# Designing a minibinder for an HP0268 domain-containing protein

Target, HP0268 domain-containing protein: MENKEIKLAKESLKDSKSESISLAKMGEIVDKGGKNGAFFYLSKDNQEKDLKKLESFFKARKRNIMLRELRYNMDTKDYIYELHVL

Starting binder: SEREKLKKIAEKIIKIVEEYPDDEYDEESASENMAQMFYVLNNLPEEIREEAFEEAGFGGSPDKKEFYLALRKFYRKNKERIKKALSQ

Here is the predicted structure of the unmutated complex.
Amino acid sequence: MENKEIKLAKESLKDSKSESISLAKMGEIVDKGGKNGAFFYLSKDNQEKDLKKLESFFKARKRNIMLRELRYNMDTKDYIYELHVL
Amino acid sequence: SEREKLKKIAEKIIKIVEEYPDDEYDEESASENMAQMFYVLNNLPEEIREEAFEEAGFGGSPDKKEFYLALRKFYRKNKERIKKALSQ
């Protein structure tokens, strides 16, 4: 079972640290969604290598992923990820 | 200022959750609004932020609509707390 932690879009103002979720837990939530899969909202601070591991994990489970940036103000640096595993 | 941008976004969100009925769900608008909802929440005192995410269940959802509606409910219930926190 994959224990890699993925950063969620919930942050602490004090140190800007994100809450995390394991790939295993994400898989459980996706499985509960059946054909609908699941949605996750992720921090932009996830490293590319970890997002690739996320993609590989779900592709091995015969799922597609759609990952996109959602901007929350006018600064192009100010976004979160919306992940749809389907 | 950054504080004024935050207040304007929070006021926009509060207006949306009060004026648009829950049964007028639009998936794309929900995504855009949720990003702004997270931005506002991440800039509130820890107590309020933790309460919001605990009530809405921020750890992923097979039901995006249900998650969005939970965030809307939190904002409606707590609008005065949110406005007061941002005024300081």

All structures and outcomes here are computed predictions rather than measurements.

## Round 1: F38->W, Y39->L

Is this binder improved by F38->W and Y39->L?

Prediction: It appears not; modelled binding worsens greatly. Binder F38 rests against target A9, Y41 and I80, whereas tryptophan keeps only Y41. Binder L39 retains the contact with target Y72 and adds A9, K10 and E11, but the binder shifts and its S31 leaves target L70. The larger ring may fit poorly, though neither replacement is tested alone.

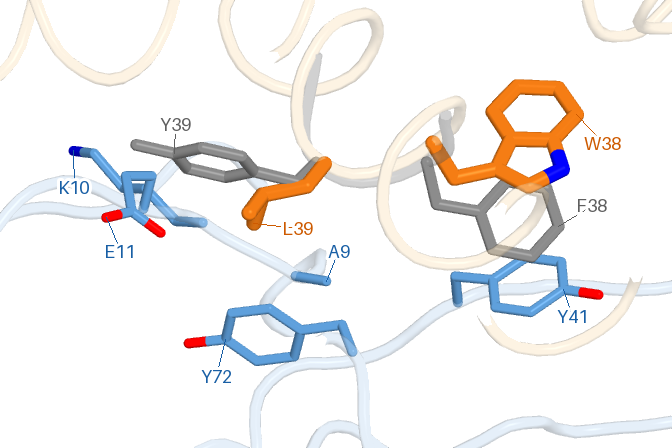
F38->W and Y39->L near target A9, K10, E11, Y41 and Y72 (blue), with old side chains gray, new ones orange and the old binder laid onto the new pose. Here and below, any dashes link polar atoms that lie close in one sampled model; the description keeps to bonds found in a majority of the models.

## Round 2: F38->L, N42->L

Is the F38->L, N42->L variant worth synthesizing if my goal is tighter binding?

Prediction: No, it is expected to bind far worse. Binder L38 keeps target Y41 but loses A9 and I80. Binder L42 touches target A9 and K10, but its nonpolar side chain cannot reproduce asparagine's hydrogen bonds to the backbone of A9 and E11. Either loss could matter.

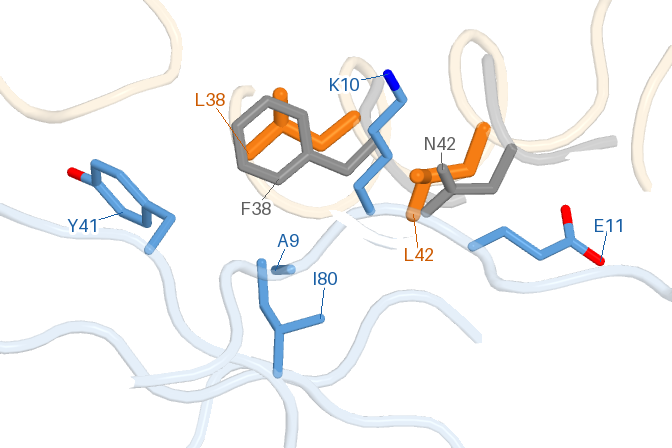
F38->L and N42->L with target A9, K10, E11, Y41 and I80.

## Round 3: N43->V, G60->Y, K64->R

Relative to the running best, would N43->V, G60->Y and K64->R be expected to raise or lower binding?

Prediction: Lower it sharply, most likely. Beforehand, binder K64 lies against target F39 and forms a salt bridge with E82, while binder G60 only grazes the target and N43 makes no lasting contact. The variant cannot be placed reliably, so crowding by tyrosine or arginine is only a guess.

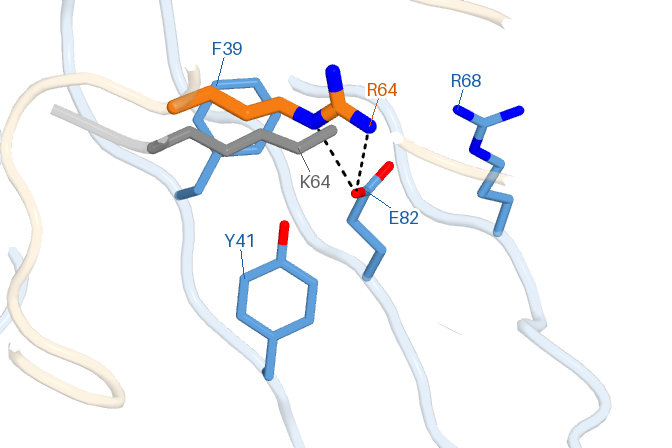
K64->R with target F39, Y41, R68 and E82.

## Round 4: Y20->E, G60->N, L69->F

Where does the Y20->E, G60->N, L69->F variant land relative to the running best?

Prediction: Above it, so all three replacements carry forward. Binder positions 20 and 69 have no stable target contact before or after, and N60 only brushes target K25, I29 and K32. Nearby, binder P62 takes over from S61 in a backbone hydrogen bond with target F39 and gains contact with target K32 and A38. Replacing flexible glycine may settle this loop, but the other replacements could also contribute.

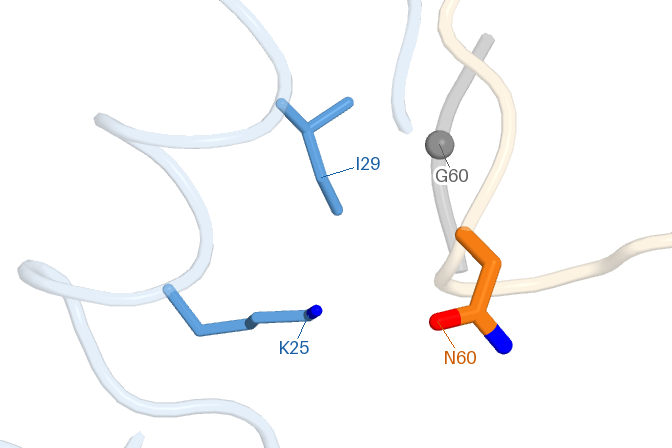
G60->N with target K25 and I29, the old binder laid onto the new pose.

## Round 5: Y39->V, S61->I

Is the new running best improved by Y39->V and S61->I?

Prediction: It appears not; computed binding is much weaker. Binder V39 still meets target Y72, but I61 lacks serine's light touch on target I29 and F39. Binder P62 also leaves target I29, and binder R49 stops resting on target E11 and S12. These beta-branched side chains may suit the helix and loop poorly.

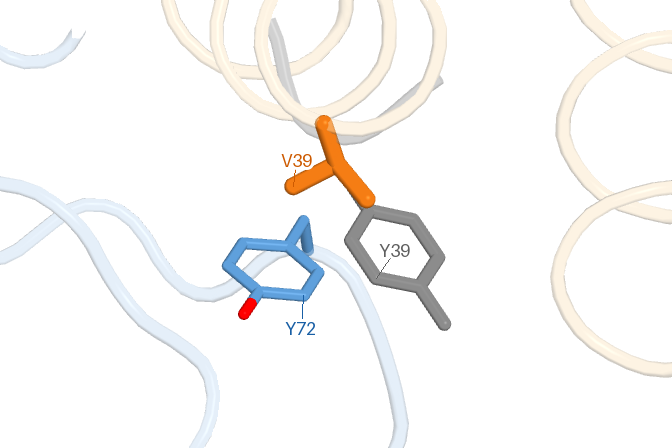
Y39->V with target Y72.

## Round 6: E2->K, E19->K, E28->L

Is the E2->K, E19->K, E28->L variant worth synthesizing for tighter binding?

Prediction: No, it is predicted to bind worse. Binder E28 forms a salt bridge with target R68, which uncharged leucine hardly reaches. Binder positions 2 and 19 reverse charge without engaging the target, and binder R49 loses its packing against target E11. The cost cannot be assigned to one replacement.

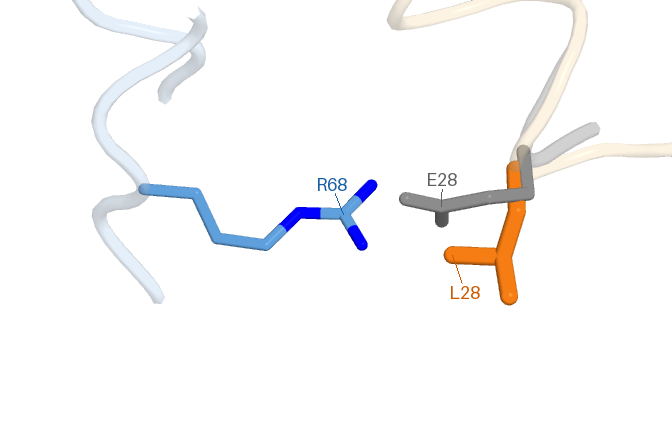
E28->L with target R68.

## Round 7: E19->K, E28->L

Would E19->K and E28->L be expected to raise or lower binding relative to the running best?

Prediction: Lower it, most likely. Binder L28 again gives up the salt bridge to target R68, and binder K19 finds no steady partner. The decline therefore does not require E2->K.

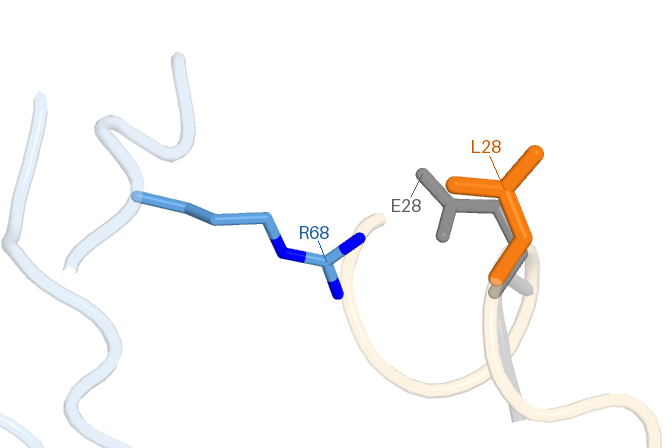
E28->L beside target R68.

## Round 8: E2->K, E28->L

Where does the E2->K, E28->L variant land relative to the running best?

Prediction: Far below it. The bridge to target R68 disappears, binder P62 loses target K32, and binder K2 stays out of the interface. Rounds 6 to 8 share E28->L but never test it alone, and the contacts do not clearly explain this larger drop.

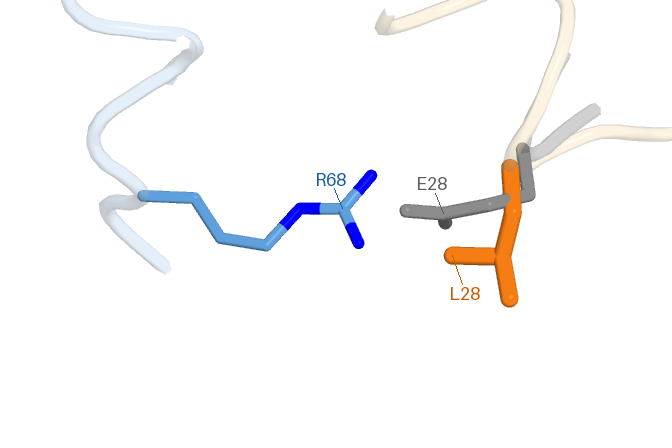
E28->L near target R68.

## Round 9: Y39->F, N43->A, F67->W

Is the running best improved by Y39->F, N43->A and F67->W?

Prediction: It appears not; modelled binding falls steeply. The new rings at binder positions 39 and 67 still meet target Y72 and Y41, respectively, while position 43 loses a faint contact with target L13. Elsewhere, packing against target A9, E11 and I29 is lost. Even swaps between aromatic residues may disturb the wider fit.

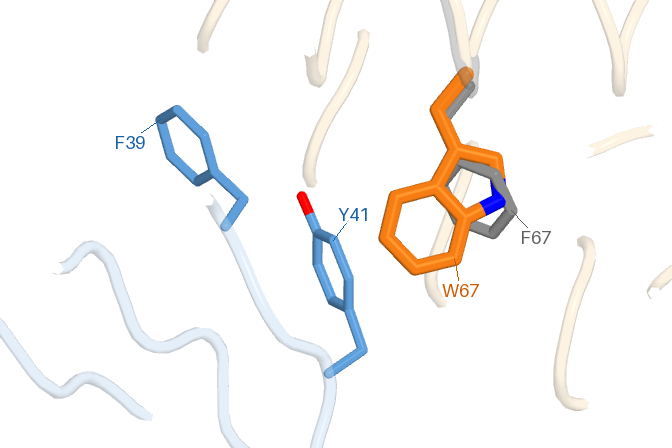
F67->W with target F39 and Y41.

## Round 10: A35->S, P62->S

If my goal is tighter binding, is the A35->S, P62->S variant worth making?

Prediction: No, it is expected to bind much worse, and no dependable complex emerges. In the running best, binder A35 sits against hydrophobic target L70 and I80, and binder P62 nestles among target I29, K32, G33 and A38. Serine adds polarity at the first site and flexibility at the second, and either could be costly.

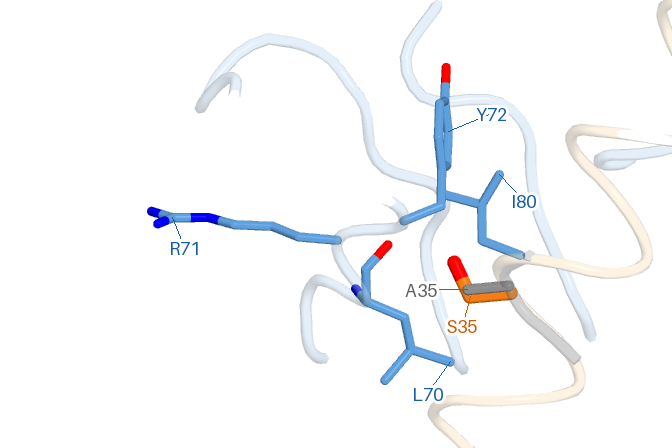
A35->S with target L70, R71, Y72 and I80, the variant laid onto the earlier pose.

## Round 11: F38->R, N42->Y, R49->N

Relative to the running best, would F38->R, N42->Y and R49->N be expected to raise or lower binding?

Prediction: Lower it greatly, most likely. The variant's placement is uncertain, leaving only the old contacts as clues. Arginine puts charge where binder F38 covers target A9, Y41 and I80. The other replacements may disrupt the hydrogen bonds that binder N42 and R49 make to the target backbone around E11.

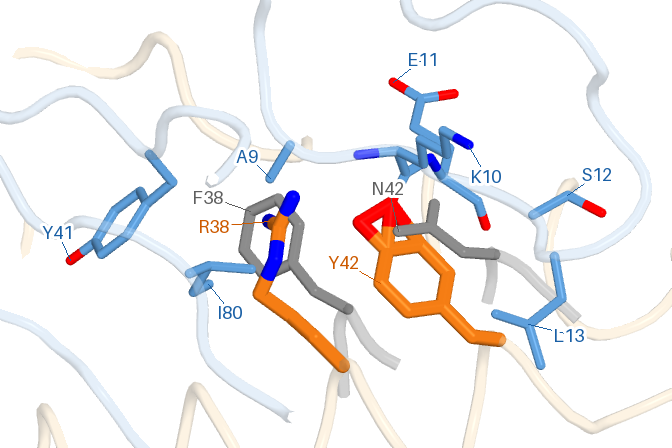
F38->R and N42->Y with target A9 through L13, Y41 and I80.

## Round 12: Y39->W, R49->Q, F53->E

Where does the Y39->W, R49->Q, F53->E variant land relative to the running best?

Prediction: Below it. Binder W39 keeps target Y72 and adds N73, while binder Q49 touches target L13 in place of arginine's hydrogen bond to the E11 backbone. Binder E53 stays against target K10 and forms a salt bridge with it, but binder E50 loses its own. The bridge thus seems merely traded, at the price of another negative charge near target E19.

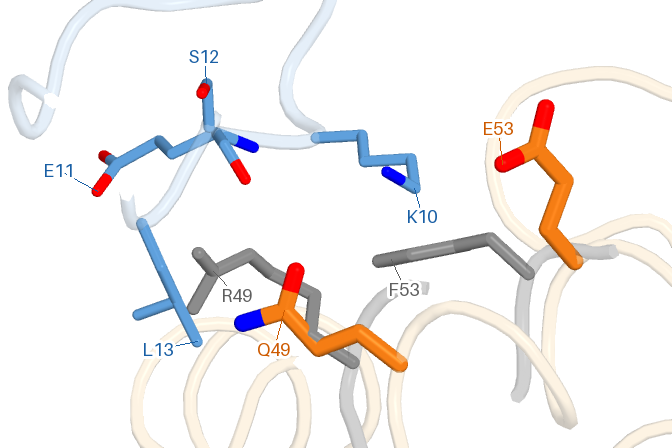
R49->Q and F53->E with target K10, E11, S12 and L13.

## Round 13: N42->S, F53->R, K64->D

Is the running best improved by N42->S, F53->R and K64->D?

Prediction: It appears not; computed binding is far weaker, with no reliable arrangement of the chains. Binder K64 pairs with target E82, which aspartate would probably repel. Arginine brings positive charge where binder F53 meets target K10, and serine may be too short for the hydrogen bonds binder N42 makes to the target backbone.

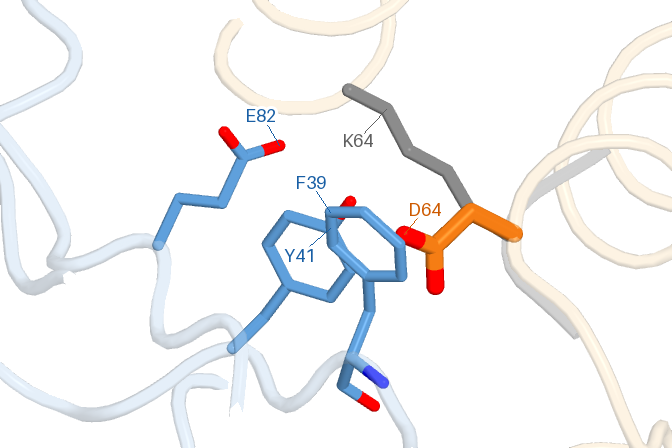
K64->D with target F39, Y41 and E82, the variant laid onto the earlier pose.

## Round 14: F58->L, G59->L, K64->L

Is the F58->L, G59->L, K64->L variant worth synthesizing for tighter binding?

Prediction: No, it is predicted to bind far worse, and its position on the target is unresolved. Leucine cannot replace the salt bridge from binder K64 to target E82. It may also fit target L8 and K10 less well than binder F58 does, or crowd the spot where binder G59 skims target I21, K25 and I29.

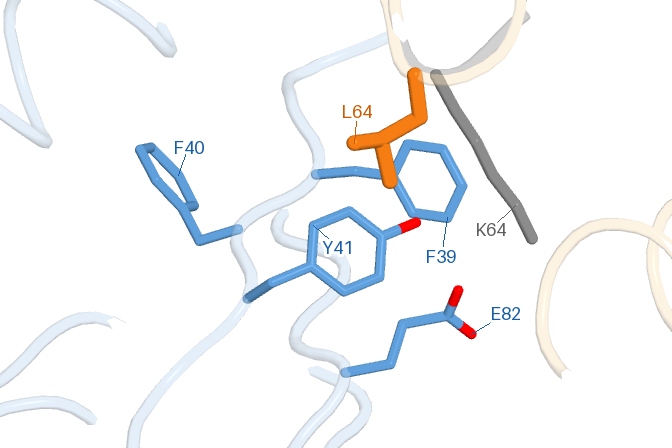
K64->L with target F39, F40, Y41 and E82, the variant laid onto the earlier pose.

## Round 15: A35->G, F53->R, F67->M

Compared with the running best, would A35->G, F53->R and F67->M be expected to raise or lower binding?

Prediction: Lower it by a wide margin, most likely. Without alanine's methyl group, binder G35 scarcely reaches target L70 and I80, and it may loosen the helix. Binder R53 trades contact with target K10 for a salt bridge to target E19, while binder M67 keeps target Y41. Binder N42 and R49 lose their hydrogen bonds to the backbone of target E11, and a new one from binder N43 apparently does not compensate.

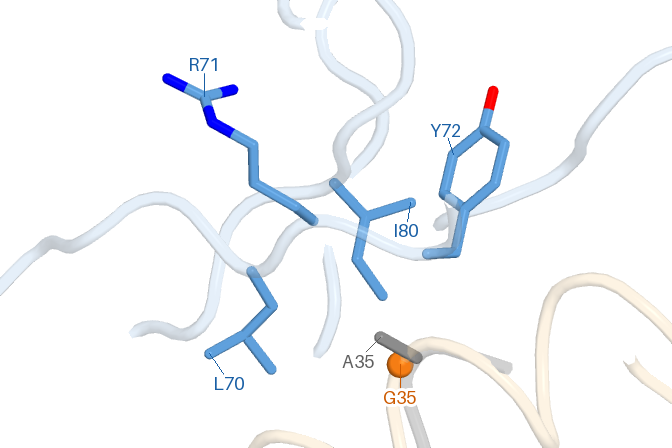
A35->G with target L70, R71, Y72 and I80.

## Round 16: E28->L, F67->T

Where does the E28->L, F67->T variant land relative to the running best?

Prediction: Above it, so both replacements carry forward. Binder L28 gives up the salt bridge to target R68, and binder T67 leaves target Y41. Binder F58 now reaches target A9 and Y41, as binder F38 releases A9 and binder R49 stops leaning on target E11 and S12. The smaller threonine may make room for F58. Since E28->L fares poorly in other combinations, F67->T is a plausible contributor, but no variant isolates it.

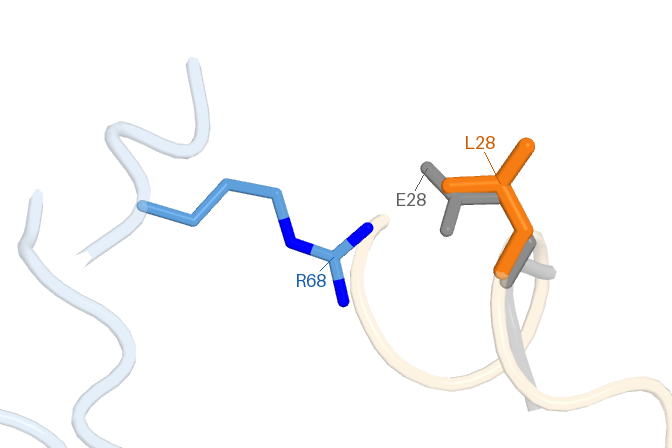
E28->L with target R68.

## Round 17: E27->I, S31->K, Q36->I

Is the new running best improved by E27->I, S31->K and Q36->I?

Prediction: It appears not; modelled binding drops heavily, and the variant has no trustworthy placement. Binder S31 lies against target L70 and hydrogen-bonds to E82, a spot where lysine may be too long. The isoleucines also alter positions where binder E27 grazes target F39 and binder Q36 meets target Y72, so the cause remains open.

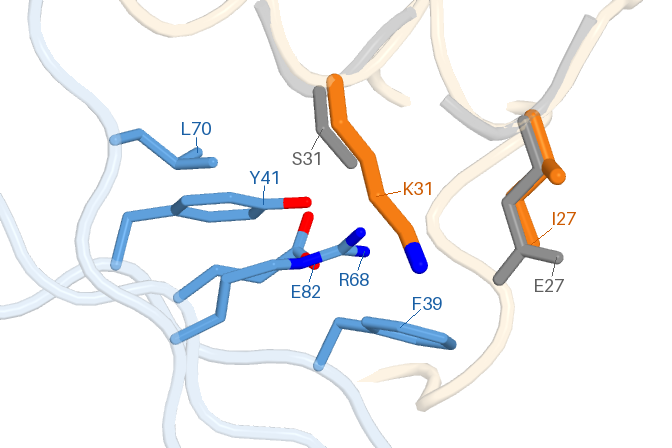
S31->K and E27->I with target F39, Y41, R68, L70 and E82, the variant laid onto the earlier pose.

## Round 18: F53->K, F58->I, P62->F

Is the F53->K, F58->I, P62->F variant worth synthesizing if my goal is tighter binding?

Prediction: No, it is expected to bind much worse, and its contacts are too uncertain to read. Binder F58 spans target L8, A9, K10 and Y41, a surface isoleucine may not cover. Phenylalanine may overfill the site of binder P62 beside target G33, and binder K53 could repel target K10.

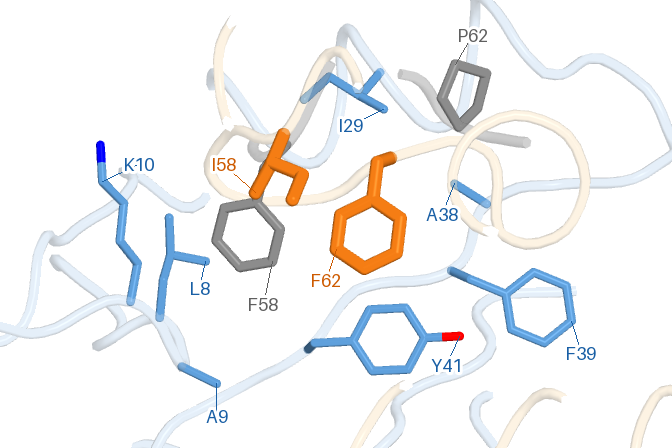
P62->F and F58->I with target L8, A9, K10, I29, A38, F39 and Y41, the variant laid onto the earlier pose.

## The overall best: Y20->E, E28->L, G60->N, F67->T, L69->F

The best design combines the replacements of rounds 4 and 16 and is predicted to bind far better than the starting binder.

Its sequence: SEREKLKKIAEKIIKIVEEEPDDEYDELSASENMAQMFYVLNNLPEEIREEAFEEAGFGNSPDKKETYFALRKFYRKNKERIKKALSQ

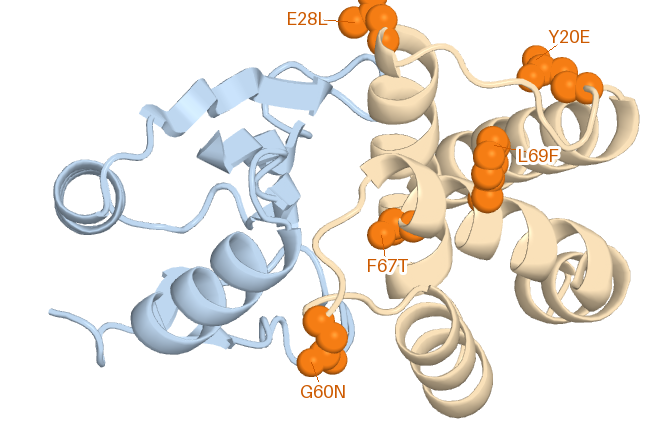
The final complex, with the target pale blue, the binder pale orange and side chains that differ from the start as orange spheres.

## What this target wants from a binder

Every round combines replacements, so preferences at single positions are inferences.

Along the binder's second helix, the predictions favor small residues facing target L70: S31, which also hydrogen-bonds to target E82, and A35. Binder M34 and F38 cover target Y41, with F38 also reaching I80, and binder Q36 and Y39 meet target Y72. Binder N42 offers an amide to the target backbone at A9 and E11.

Beyond that helix, they favor acidic E50 and aromatic F53 against target K10, and K64 paired with target E82. In the binder's loop, they favor aromatic F58 across target L8 to K10 and Y41, and compact P62 making a backbone hydrogen bond with target F39. Both gains accompany new contacts from this loop. The salt bridge to target R68 and the ring at binder position 67 appear dispensable when replaced together.

The predictions disfavor combinations that resize or charge binder F38, replace A35 or P62, remove the amide of N42, put charge at position 53, or exchange K64, even for arginine.